Biochemist: The target is a bacterial dTTP/UTP pyrophosphatase: MPLILASASPRRKELLKQIGVECWVVPSEIEEEQLPGEDPVRYALRLATDKAREVAGRYPSRLVLGADTIVLLDQAILEKPLTRPRARQMLRQLSGRENVVITAFALVLQERDLLIRRWVETRVKMKALTEREIEGYLDTGEPLDKAGAYGIQGKGVLLVESIQGCYTNVVGLPLPALAEALGEIGIALW

The starting minibinder is: SEGEAFPNPFAEVLLRREGENRFLVEWFTEAEGEELEEAERYVAEVLERLKRRYPRATFELVRR

Co-folded model of the target and the binder:
Amino acid sequence: MPLILASASPRRKELLKQIGVECWVVPSEIEEEQLPGEDPVRYALRLATDKAREVAGRYPSRLVLGADTIVLLDQAILEKPLTRPRARQMLRQLSGRENVVITAFALVLQERDLLIRRWVETRVKMKALTEREIEGYLDTGEPLDKAGAYGIQGKGVLLVESIQGCYTNVVGLPLPALAEALGEIGIALW
Amino acid sequence: SEGEAFPNPFAEVLLRREGENRFLVEWFTEAEGEELEEAERYVAEVLERLKRRYPRATFELVRR
Repeated sequence: MPLILASASPRRKELLKQIGVECWVVPSEIEEEQLPGEDPVRYALRLATDKAREVAGRYPSRLVLGADTIVLLDQAILEKPLTRPRARQMLRQLSGRENVVITAFALVLQERDLLIRRWVETRVKMKALTEREIEGYLDTGEPLDKAGAYGIQGKGVLLVESIQGCYTNVVGLPLPALAEALGEIGIALW
Repeated sequence: SEGEAFPNPFAEVLLRREGENRFLVEWFTEAEGEELEEAERYVAEVLERLKRRYPRATFELVRR
């Protein structure tokens, strides 16, 4: 039976397809708000877990995958900018600097009390961006719905100088770590 | 870096890989009094489980 993906992210669905994991998409309905003073890794883990558990409650016999991705700059979580001026501000802050992308995921099978929670951190070095590059990227519309105002897929790839870590983690789901977790519960991908 | 999380009602334990055979074990609790003793017992149980899982590794234990 297919895994349930508790995420509306088309990038996560495409990543699962890339490694031959068939999934049904059932978006979760939880509030995504950081608690006061909450450690960023714990925040991402909590959201990934809450998404997986909310959907698993509706499908208790199915394996459910929840995930959450955040971008850190200088210990601050960069949210989705939602507006062009905010996205411009974030891109200026990121320009020429290293940020950390954290993706957490949770695997839940409710009727068997299965819960696996993991996270991966990847360092992303941004180019020193000119104002022309920033405006050009903003014109694509890609930044508005992405944490930190950028995505490494699409034209956002042109903004990234290098990464240290897992590429698919930056896209939105660390496939090597996920494959290890699936293997531990008896799901082999090769 | 990467890691794994182990929660119970009293504490959350994060296992973070810092090197090939070196881990940082961070733990968090809002528990006080007798519940803090339960949190500490859980952390010790997780640590013992991790030592069996990674018998050649070293672990640094830190409460946040």

Structural biologist: All structures and binding changes here are computed predictions, not observations.

Biochemist: The first trial puts lysine in place of binder Glu2 and tyrosine in place of Leu15. Is that beneficial, detrimental or neutral?

Structural biologist: Detrimental, by prediction. Lys2 still rests against target Val120 and adds a salt bridge to target Glu180, while position 15 only grazes target Trp119 either way. But binder Ser1 loses a hydrogen bond to target Glu121, and binder Arg53 its salt bridge to target Glu184, which may outweigh the gain.

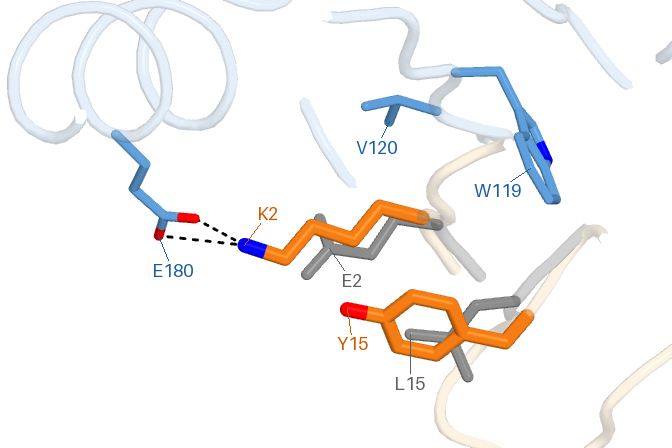
Lys2 and Tyr15 near target Trp119, Val120 and Glu180, with old side chains gray, new ones orange and target residues blue. Throughout, dashed lines are the polar contacts of just the one model drawn; only those that persist from model to model count as bonds in the text.

Biochemist: With tryptophan in place of Ala5 and valine in place of Leu14, is the variant expected to bind less well than the running best?

Structural biologist: Yes, far weaker binding is predicted. Ala5 pairs its backbone with target Arg117 and nestles against target Leu45, while Leu14 meets target Trp119. The variant cannot be placed reliably; tryptophan may be too bulky, or valine too short.

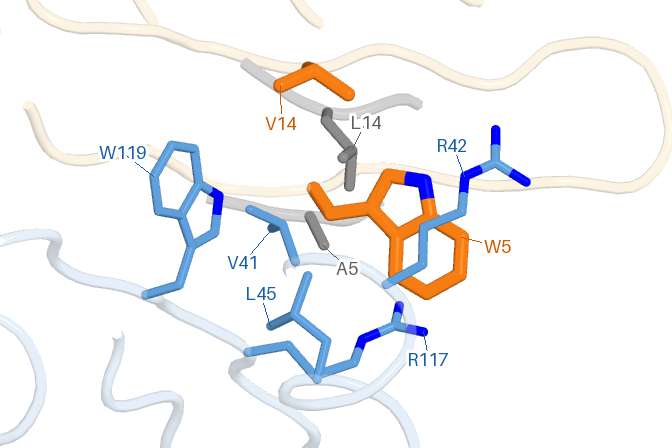
The Trp5 and Val14 mutations, with target Leu45, Arg117 and Trp119.

Biochemist: Hypothetically, would phenylalanine in place of Leu14 and lysine in place of Arg16 make predicted binding worse or better?

Structural biologist: Much worse, by prediction, with no convincing bound arrangement. Both original residues lie against target Trp119, and Arg16 forms a salt bridge with target Glu121. A rigid ring and a shorter cation might disturb that fit.

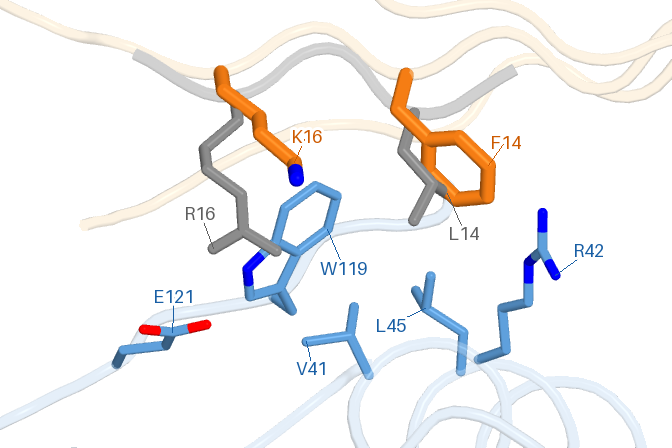
The Phe14 and Lys16 mutations, with target Trp119 and Glu121.

Biochemist: How would you label arginine in place of Ser1 with aspartate in place of Phe28?

Structural biologist: Strongly detrimental to predicted binding. Ser1 hydrogen-bonds to target Glu121, and Phe28 leans on target Arg42. The new charges look complementary, yet no dependable complex emerges. Losing the ring's broad surface could contribute.

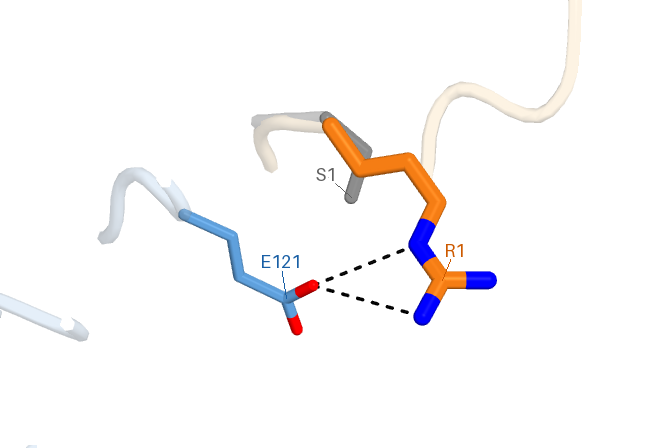
The Arg1 mutation, with target Glu121.

Biochemist: Is weaker binding expected with alanine in place of Pro7 and threonine in place of Leu14?

Structural biologist: Yes, much weaker binding is expected. Pro7 contacts target Arg117, and Leu14 target Trp119. Both replacements offer less nonpolar surface, a plausible cause, although the variant's position is uncertain.

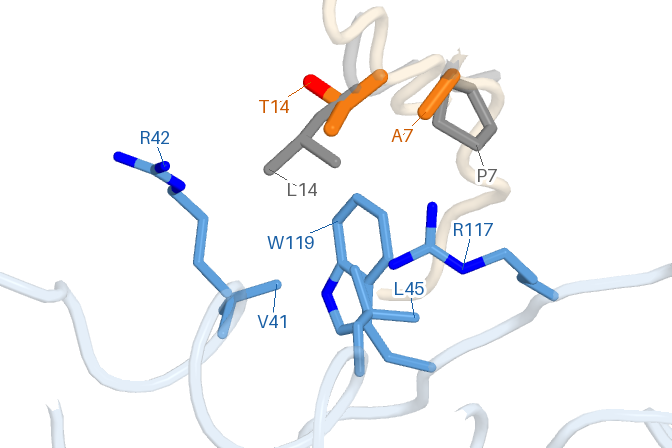
The Ala7 and Thr14 mutations, with target Arg117 and Trp119.

Biochemist: Would isoleucine in place of Pro7 and arginine in place of Glu26 make it worse or better?

Structural biologist: Better, in the prediction, and both mutations enter the running best. Ile7 keeps the contact with target Arg117. Glu26 has no lasting partner, whereas Arg26 forms a salt bridge with target Asp39. Binder Leu14 also gains target Val41, though binder Arg53 loses target Glu184. The new charge pair probably helps, but isoleucine may too.

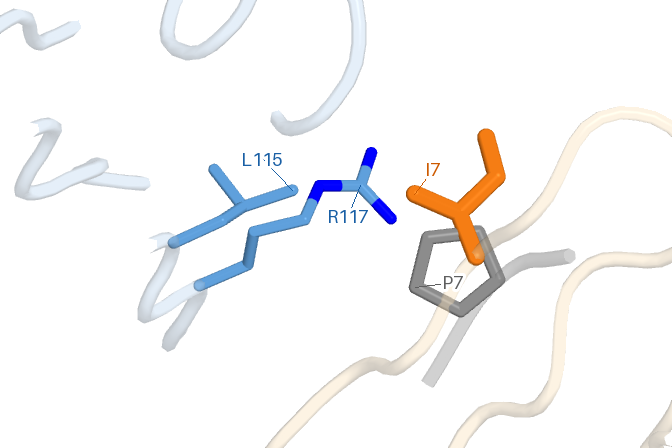
The Ile7 mutation, with target Leu115 and Arg117.

Biochemist: Choose a label for tyrosine in place of Ala5 with lysine in place of Glu12.

Structural biologist: Severely detrimental, as modelled, leaving no credible placement. Glu12 forms salt bridges with target Arg42 and Arg117, so lysine would presumably be repelled. Tyrosine may also crowd the spot alanine occupies beside target Leu45.

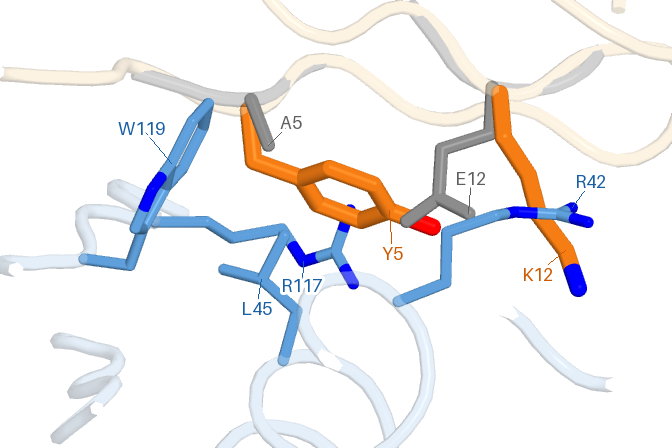
The Tyr5 and Lys12 variant laid onto the earlier design's pose, with target Arg42, Leu45 and Arg117.

Biochemist: Would glutamine in place of Glu2 and phenylalanine in place of Ile7 be expected to weaken binding?

Structural biologist: Yes, the predicted loss is large. Gln2 stays on target Val120 and turns a like-charge encounter with target Glu180 into a hydrogen bond. Phe7 keeps target Arg117 and adds target Leu115. Binder Ser1 loses a hydrogen bond to target Glu121, but the contacts hardly explain such a drop.

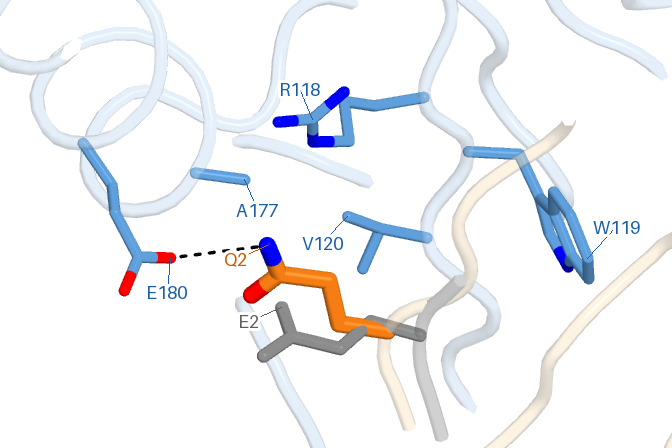
The Gln2 mutation, with target Val120 and Glu180.

Biochemist: Take methionine in place of Ile7, arginine in place of Glu20 and glutamate in place of Arg26. Worse or better?

Structural biologist: Better, by prediction, so this becomes the running best. Met7 extends the contact from target Arg117 to target Leu115. Loop position 20 has no steady partner before or after, and Glu26 gives up the bridge to target Asp39. Flexible methionine may suit this patch, though its contribution is not isolated.

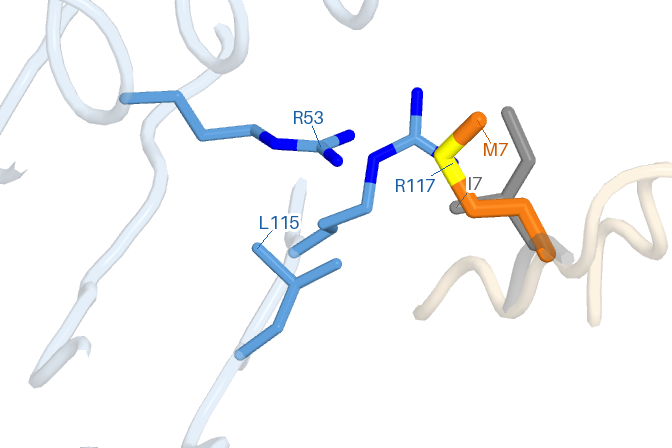
The Met7 mutation, with target Arg53, Leu115 and Arg117.

Biochemist: Is isoleucine in place of Leu15, with lysine in place of Arg16, beneficial, detrimental or neutral?

Structural biologist: Detrimental to computed binding. Position 15 still only brushes target Trp119. Lys16 stays against that ring but loses arginine's salt bridge to target Glu121. That seems the likelier cost, despite extra packing by binder Leu14.

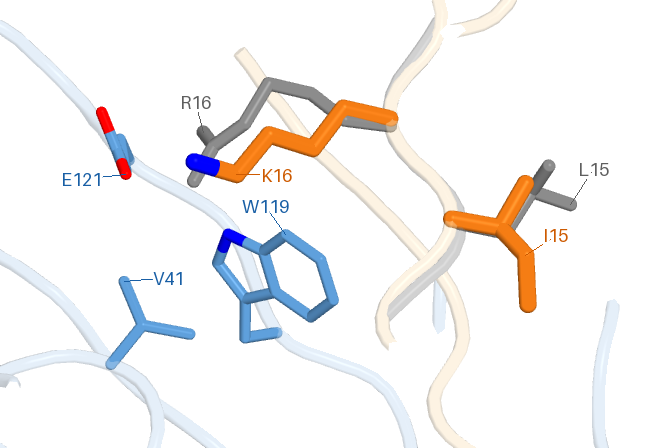
The Ile15 and Lys16 mutations, with target Trp119 and Glu121.

Biochemist: Is weaker binding predicted with tyrosine in place of Phe28 and histidine in place of binder Arg53?

Structural biologist: No, comparable binding is expected, and the running best stands. Tyr28 lies against target Arg42 as phenylalanine does, suggesting either ring serves. His53 removes a like charge near target Arg118 but finds no stable contact.

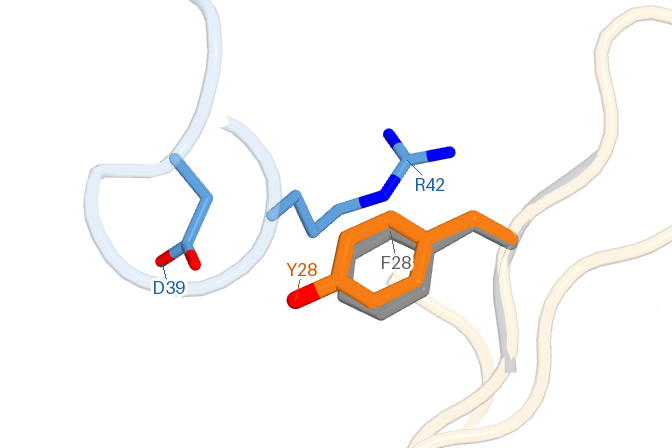
The Tyr28 mutation, with target Asp39 and Arg42.

Biochemist: Hypothetically, is serine in place of Glu12, with arginine in place of Leu14, worse or better?

Structural biologist: Far worse, in the prediction, with no trustworthy complex. Serine cannot replace the salt bridges to target Arg42 and Arg117. Arginine swaps a nonpolar contact with target Trp119 for positive charge, probably unwelcome near those target arginines.

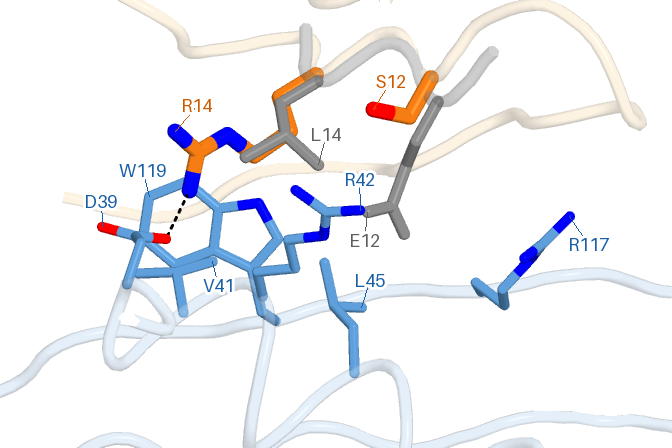
The Ser12 and Arg14 mutations, with target Arg42, Arg117 and Trp119.

Biochemist: Which label fits alanine in place of Leu15 with arginine in place of Glu26?

Structural biologist: Beneficial, by prediction, and both are carried forward. Ala15, like leucine, scarcely reaches target Trp119. Arg26 turns an unpartnered position back into a salt bridge with target Asp39, and binder Leu14 regains target Val41. This echoes the earlier gain with Arg26, though again it comes with another mutation.

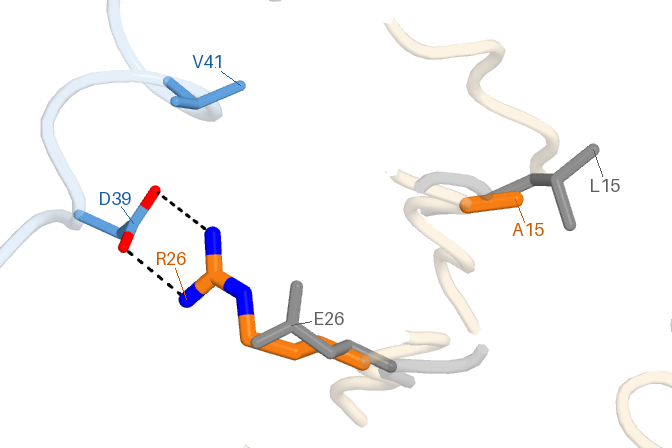
The Ala15 and Arg26 mutations, with target Asp39 and Val41.

Biochemist: Would a variant with arginine in place of Ser1, alanine in place of Gly3 and tyrosine in place of Arg26 be expected to bind less well?

Structural biologist: Yes, far weaker binding is predicted, and the binder's placement becomes uncertain. Ser1 and Gly3 pair backbone to backbone with target Glu121 and Trp119, which larger side chains may disrupt. Tyrosine also lacks the charge to bridge to target Asp39.

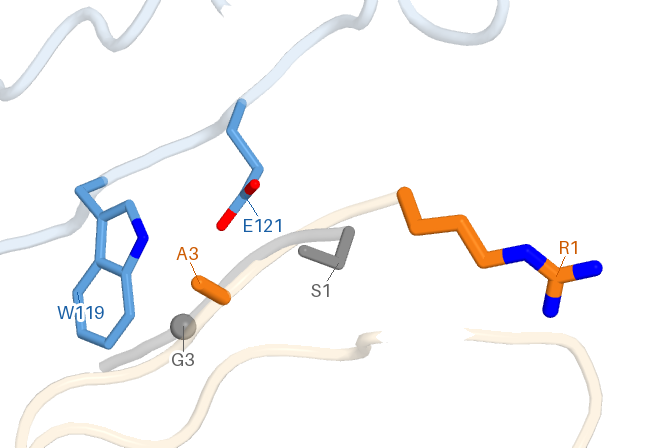
The Arg1 and Ala3 mutations, with target Trp119 and Glu121.

Biochemist: Would phenylalanine in place of Glu2 and lysine in place of Gly3 make computed binding worse or better?

Structural biologist: Much worse, as modelled. Lys3 keeps the backbone bond to target Trp119 and presses against it and target Glu121. But position 2 leaves target Val120, and binder Ser1 loses its hydrogen bonds to target Glu121, suggesting the strand's tip peels away.

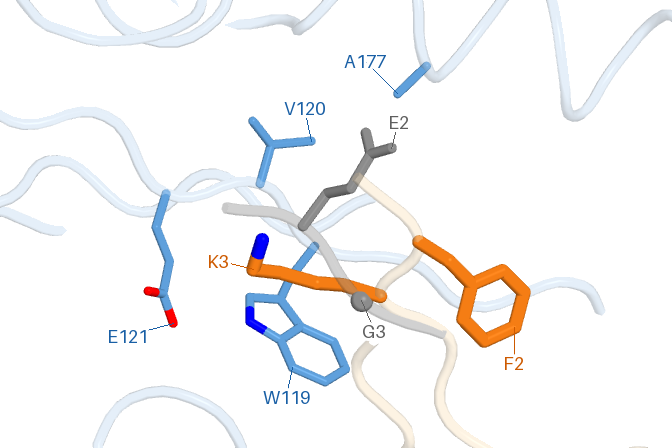
The Phe2 and Lys3 mutations, with target Trp119, Val120 and Glu121.

Biochemist: Which design is best overall?

Structural biologist: The one carrying Met7, Ala15, Arg20 and Arg26, predicted to bind far better than the start, with a confidently modelled interface: SEGEAFMNPFAEVLARREGRNRFLVRWFTEAEGEELEEAERYVAEVLERLKRRYPRATFELVRR

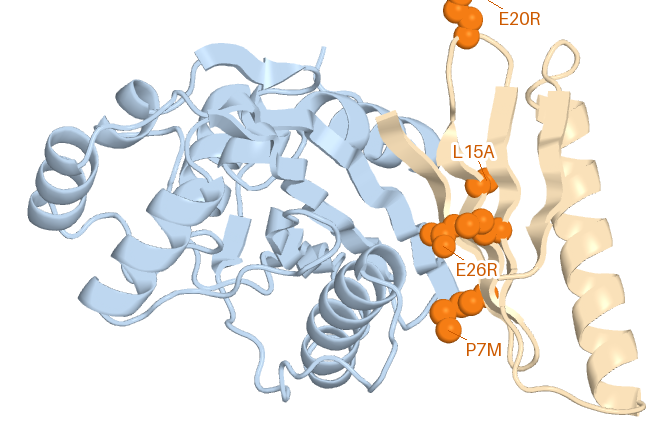
The whole final complex, target pale blue and binder pale orange, with side chains that differ from the start as orange spheres.

Biochemist: What does this target want from a binder?

Structural biologist: The predictions favor a strand paired along target Arg117 to Glu121, with small residues at binder positions 1, 3 and 5, Glu4 facing target Arg118, and a flexible nonpolar Met7 against target Leu115. They favor binder Leu14 and Arg16 on target Trp119, and an aromatic ring at binder position 28 on target Arg42. Charges should complement: binder Glu12 with target Arg42 and Arg117, binder Arg16 with target Glu121, and probably binder Arg26 with target Asp39.

They disfavor enlarging the binder's small strand residues, removing the acid at position 12, or replacing Glu2, Leu14 or Arg16. Since every trial combines mutations, each single-position preference remains an inference.